# Nanobody design against Vibrio pyridoxamine 5'-phosphate oxidase

Target sequence: MSFNLAELAAEEKNRIELDKQAAFLVWKLKQGKAGPEELTKYISSIRSADEQTWFEQCVEKYKRVMGVM

Starting nanobody, numbered sequentially along the chain: QVQLVESGGGLVQAGGSLRLSCAASGRTSSIKTMGWFRQAPGKEREFVAAIIWIGGDTYYADSVKGRFTISRDNAKNTVYLQMNSLKPEDTAVYYCAATQFYAFGLIPELEYYWGQGTQVTVSS

All structures and binding effects here came from computation, and nothing was measured experimentally.

## Trial 1: Y102T/L106M

In the binder's CDR3, Y102 lay against target I16, D19 and K20, while L106 only grazed K20. With Y102T/L106M, predicted affinity was lower than for the starting design, which remained the current lead. The variant could not be placed reliably on the target. Threonine probably covered less surface than the tyrosine ring, although L106M may also have contributed.

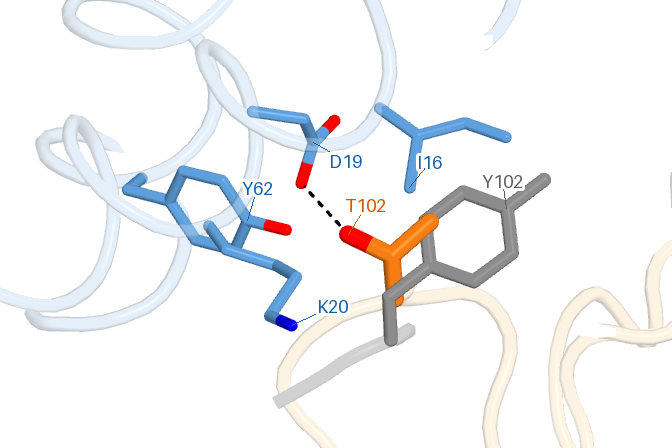
Y102T near target I16, D19, K20 and Y62, with the old side chain gray, the new one orange and target residues blue. In every panel, a dashed line is a polar contact in that particular model; the description keeps to bonds found in a majority of the models.

## Trial 2: I54N/Y102D

I54N changed a CDR2 residue that brushed target E12 and I16, and Y102D removed the ring beside I16, D19 and K20. The pair was predicted to be deleterious and was dropped. No dependable binding pose emerged. Both substitutions reduced nonpolar surface near target I16, and the aspartate may also have been repelled by D19.

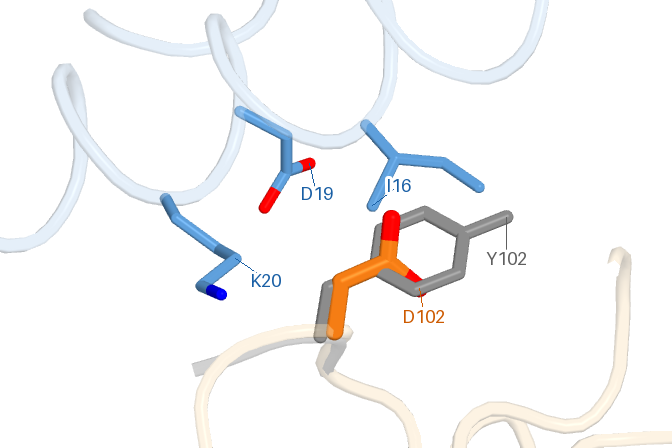
Y102D, overlaid on the earlier pose, with target I16, D19 and K20.

## Trial 3: Q100N

Binder Q100, in CDR3, had no lasting contact with the target. Q100N was predicted to be neutral, and the current lead was unchanged. Asparagine also stayed clear of the target, which likely explains why shortening the amide side chain mattered little.

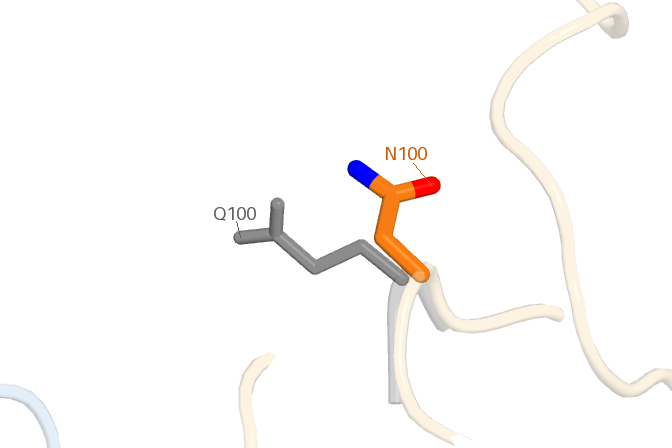
Q100N, with no target residue close enough to draw.

## Trial 4: I107W/E109D

In CDR3, I107 nestled among target A23, F24, W27 and M66. Nearby, binder E109 hydrogen-bonded to target W27 and Q31 and formed a salt bridge with K30. I107W/E109D was predicted to bind worse and was not kept. Its placement was uncertain. Tryptophan may have been too bulky for the hydrophobic patch, or aspartate too short to reach the polar partners.

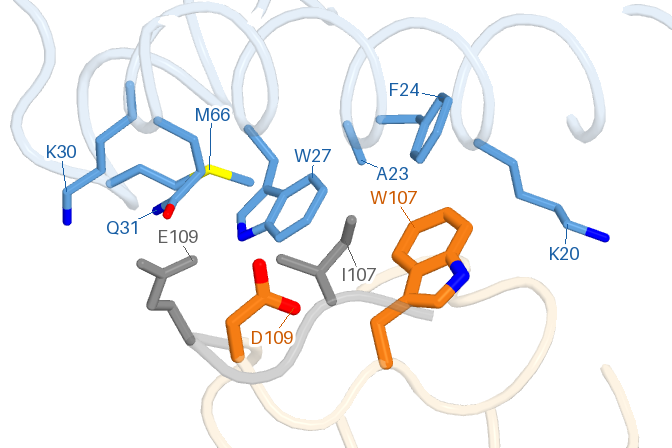
I107W/E109D, overlaid on the earlier pose, with target K20, A23, F24, W27, K30, Q31 and M66.

## Trial 5: F101M/L110V

The CDR3 residues F101 and L110 both touched target Y62, and F101 also reached V65. The predicted effect of F101M/L110V was negative, so the starting design stayed in place. No convincing pose was found. Both replacements were hydrophobic, suggesting that shape also mattered around target Y62.

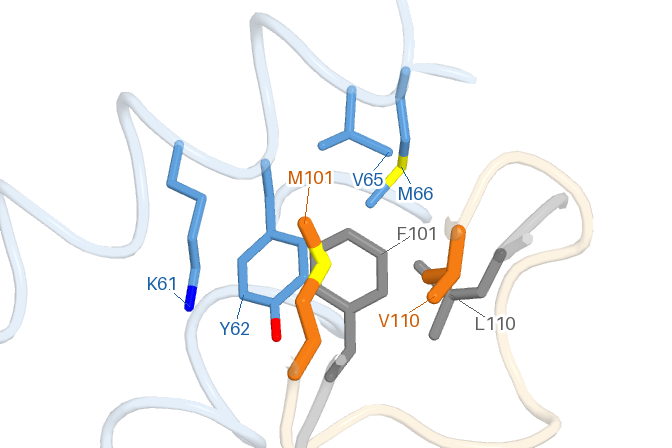
F101M/L110V with target K61, Y62, V65 and M66.

## Trial 6: F101P

F101P alone replaced the binder's ring against target Y62 and V65. Predicted affinity was much lower, and the substitution was discarded. The variant had no reliable pose. Proline probably gave up the aromatic packing, and its restricted backbone may have distorted CDR3.

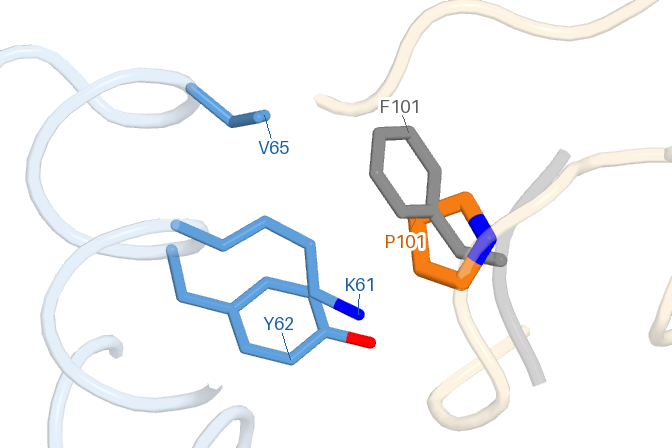
F101P with target K61, Y62 and V65.

## Trial 7: I107L/L110G

I107L rearranged the branching of the side chain against target A23, F24, W27 and M66, while L110G removed one touching Y62. This pair was predicted to be beneficial and became the current lead. The nanobody adopted a different pose, with L107 against target V65 and G110 making no persistent contact. The local contacts did not explain the gain. Glycine may have let CDR3 settle differently, but neither substitution was tested alone.

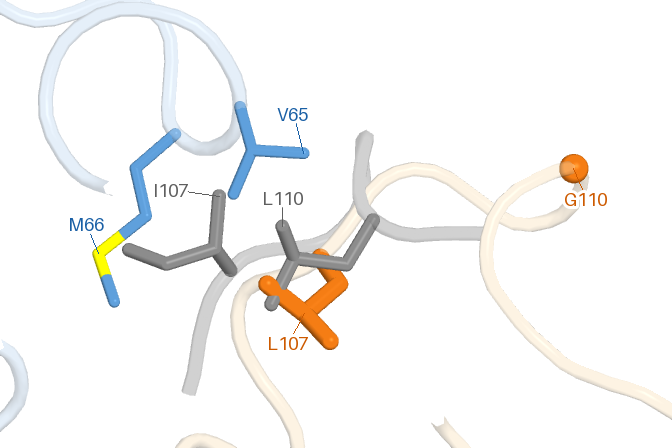
I107L/L110G near target V65 and M66, with the old binder overlaid on the new pose.

## Trial 8: G55I

Binder G55, in CDR2, made only marginal contact with target K20. G55I was predicted to bind much better and was carried forward. The isoleucine met target L8 and I16, probably burying nonpolar surface that glycine could not cover.

The pose shifted as well. Binder L106 gained contact with target F24, L107 with Y62, and P108 with M66. Binder I54 lost its packing against target I16 and its backbone hydrogen bond to K20, and Y102 also left K20. The benefit belonged to this one substitution, but may have come partly from reseating CDR3.

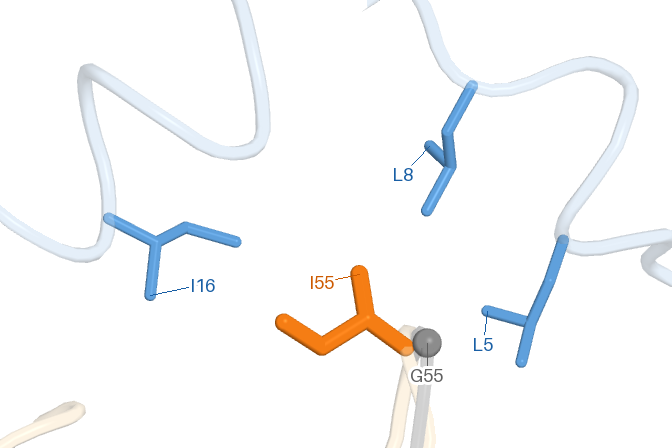
G55I near target L5, L8 and I16, with the old binder overlaid on the new pose.

## Trial 9: T33V/I55G

T33V changed a CDR1 residue with no regular target contact, and I55G removed the side chain against target L8 and I16. Predicted affinity was lower, so the current lead kept T33 and I55. Neither new residue engaged the target, and binder P108 lost contact with target V65. Given the previous trial, reverting position 55 was the likelier cause.

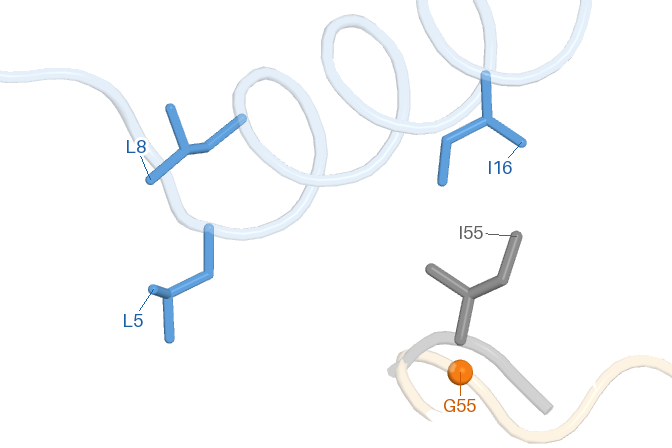
I55G with target L5, L8 and I16.

## Trial 10: Y59Q/L106I

In CDR2, Y59 rested against target K20 and hydrogen-bonded to it. In CDR3, L106 touched target F24 and W27. Y59Q/L106I had a positive predicted effect and gave a new current lead. Q59 made no sustained contact, but I106 sat among target A23, W27 and M66, and binder I54 regained target I16. A better fit of isoleucine between the target's helices may have outweighed the lost hydrogen bond, though the two substitutions were not separated.

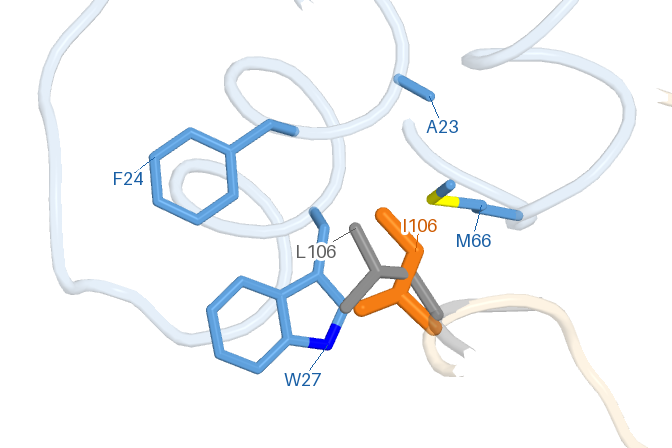
L106I with target A23, F24, W27 and M66.

## Trial 11: D57E/P108R

Binder D57, in CDR2, formed a salt bridge with target K13 while lying near the like-charged E17. P108, in CDR3, covered target V65 and M66. D57E/P108R was predicted to be strongly deleterious and was set aside. The pose shifted, and E57 paired with target K20 instead of K13 while staying close to E17. R108 retained only M66. Losing proline's rigidity and compact nonpolar contact may have hurt, as may the relocated salt bridge.

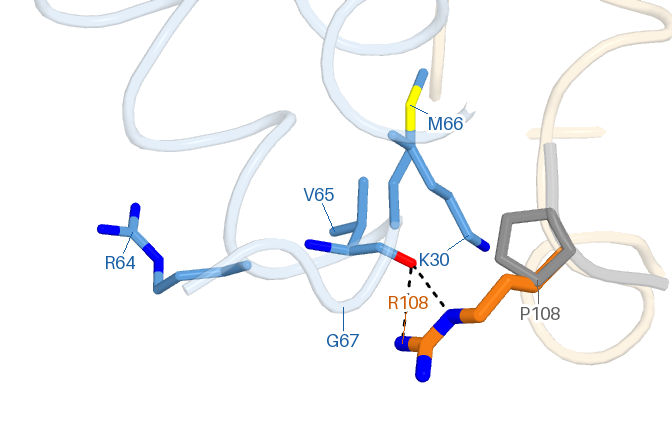
P108R with target K30, R64, V65, M66 and G67.

## Trial 12: F101L/L107F

In the current lead, F101 spanned target K61, Y62 and V65, and L107 touched Y62. F101L/L107F was predicted to bind far worse and was not adopted. L101 kept only target Y62, whereas F107 spread over A23, Y62, V65 and M66. Binder I106 traded target M66 for F24, P108 lost M66, and I54 lost I16. The larger ring at 107 may have displaced its neighbors, while leucine at 101 covered less of the helix.

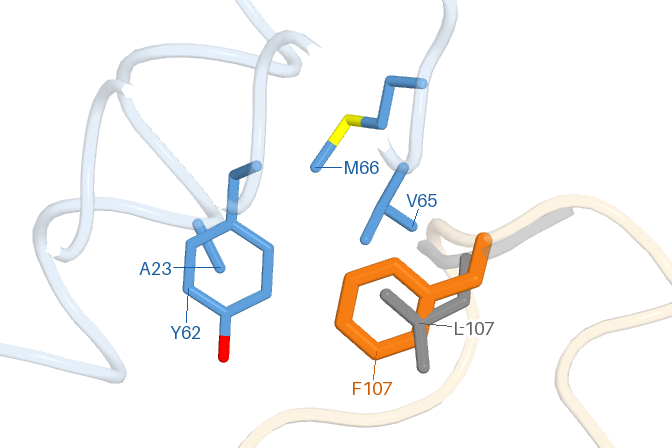
L107F with target A23, Y62, V65 and M66.

## Trial 13: A103M/I106F

Within CDR3, A103 abutted target Y62, and I106 contacted A23, W27 and M66. The predicted effect of A103M/I106F was strongly negative, leaving the current lead unchanged. M103 reached target K20, A23 and F24 instead of Y62, and F106 lay against F24 and W27, giving up A23 and M66. Enlarging both residues plausibly spoiled a close fit around target Y62 and M66, despite the new contacts.

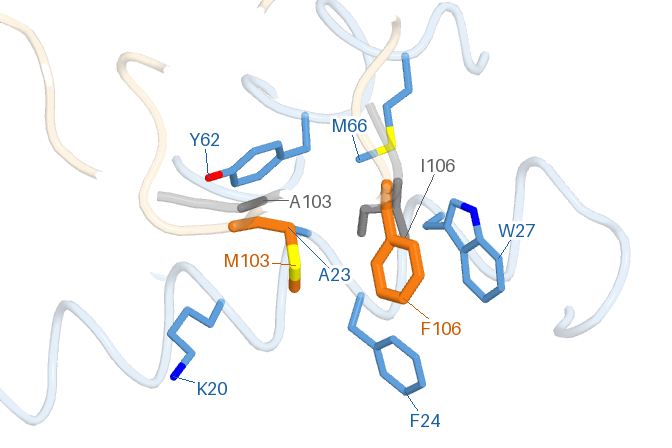
A103M/I106F with target K20, A23, F24, W27, Y62 and M66.

## Trial 14: I106P/L107Q

I106P/L107Q replaced the adjacent CDR3 residues that covered target A23, W27 and M66 (I106) and Y62 (L107). Predicted affinity was far lower, and neither substitution was retained. No pose could be assigned with confidence. Proline may have bent the loop unfavorably, and glutamine would have brought a polar amide to a largely nonpolar surface.

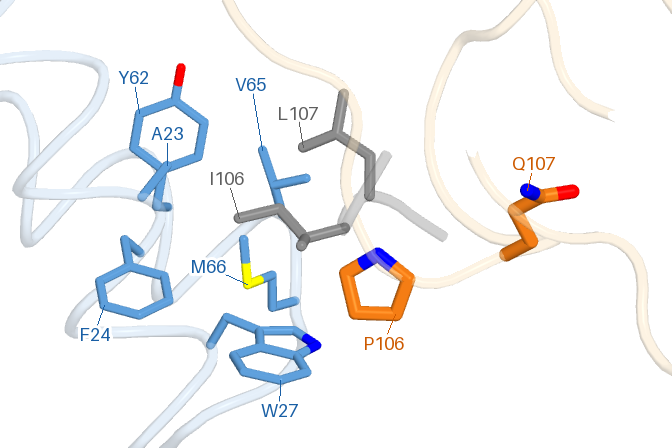
I106P/L107Q, overlaid on the earlier pose, with target A23, F24, W27, Y62, V65 and M66.

## Trial 15: F101R

F101R put a positive charge in place of the binder's ring against target K61, Y62 and V65. It was predicted to be highly deleterious, and the current lead kept F101. The variant found no well-defined pose. Arginine likely matched the nonpolar surface poorly and may have been repelled by target K61. As with the other replacements here, the phenyl ring appeared hard to do without.

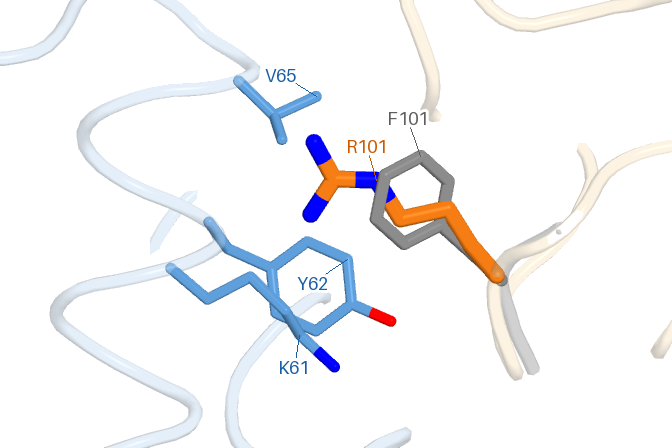
F101R, overlaid on the earlier pose, with target K61, Y62 and V65.

## Trial 16: Y102G/I106L

Binder Y102 now touched target I16 and D19, and I106 still met A23, W27 and M66. The Y102G/I106L variant was predicted to bind much worse and was dropped. Its position on the target was unresolved. Earlier leads had accommodated leucine at 106, so stripping away the tyrosine side chain was probably the larger problem.

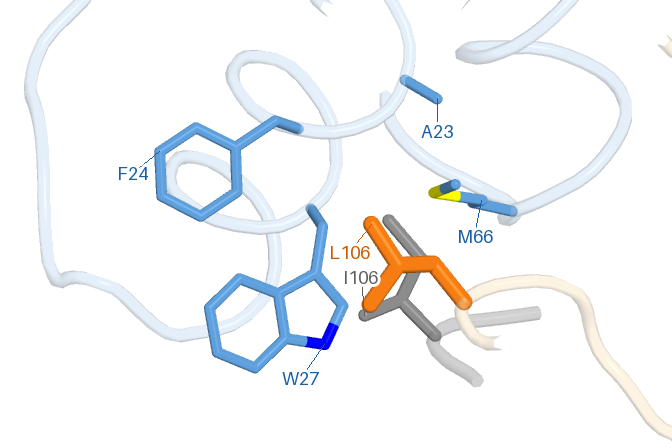
I106L with target A23, F24, W27 and M66.

## Final design

The best design overall came from trial 10 and carried G55I/Y59Q/L106I/I107L/L110G. Its predicted affinity was much higher than that of the starting nanobody, and its interface was modelled with confidence.

Final sequence: QVQLVESGGGLVQAGGSLRLSCAASGRTSSIKTMGWFRQAPGKEREFVAAIIWIIGDTQYADSVKGRFTISRDNAKNTVYLQMNSLKPEDTAVYYCAATQFYAFGILPEGEYYWGQGTQVTVSS

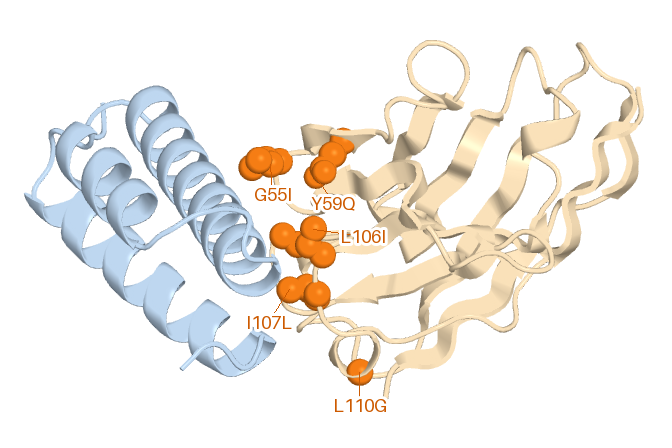
The final complex, with the target pale blue, the binder pale orange and side chains that differ from the start as orange spheres.

## What the predictions favor

The predictions favored mostly hydrophobic coverage of the target's helices. In CDR2, isoleucine at 55 gave the clearest single gain, and it ended up beside I54 against target I16. Binder I52 lay against target K20, and D57 paired with target K13.

In CDR3, the preferred residues were phenylalanine at 101, against target K61, Y62 and V65, and tyrosine at 102, against I16 and D19. Every variant replacing either ring was predicted to bind worse, though only position 101 was tested alone. The rest of the loop favored compact nonpolar side chains: A103 and L107 at target Y62, I106 at A23, W27 and M66, and P108 at V65 and M66. Glycine at 110 arrived with L107 and a new pose, so its own contribution remained uncertain.

The predictions argued against proline or arginine at 101 and glycine at 55. On evidence from paired substitutions only, they also disfavored bulkier residues at 103, 106 and 107, proline at 106, glutamine at 107, and D57E with P108R. Extra contacts from a larger side chain did not ensure higher predicted affinity when the rest of the interface lost its fit.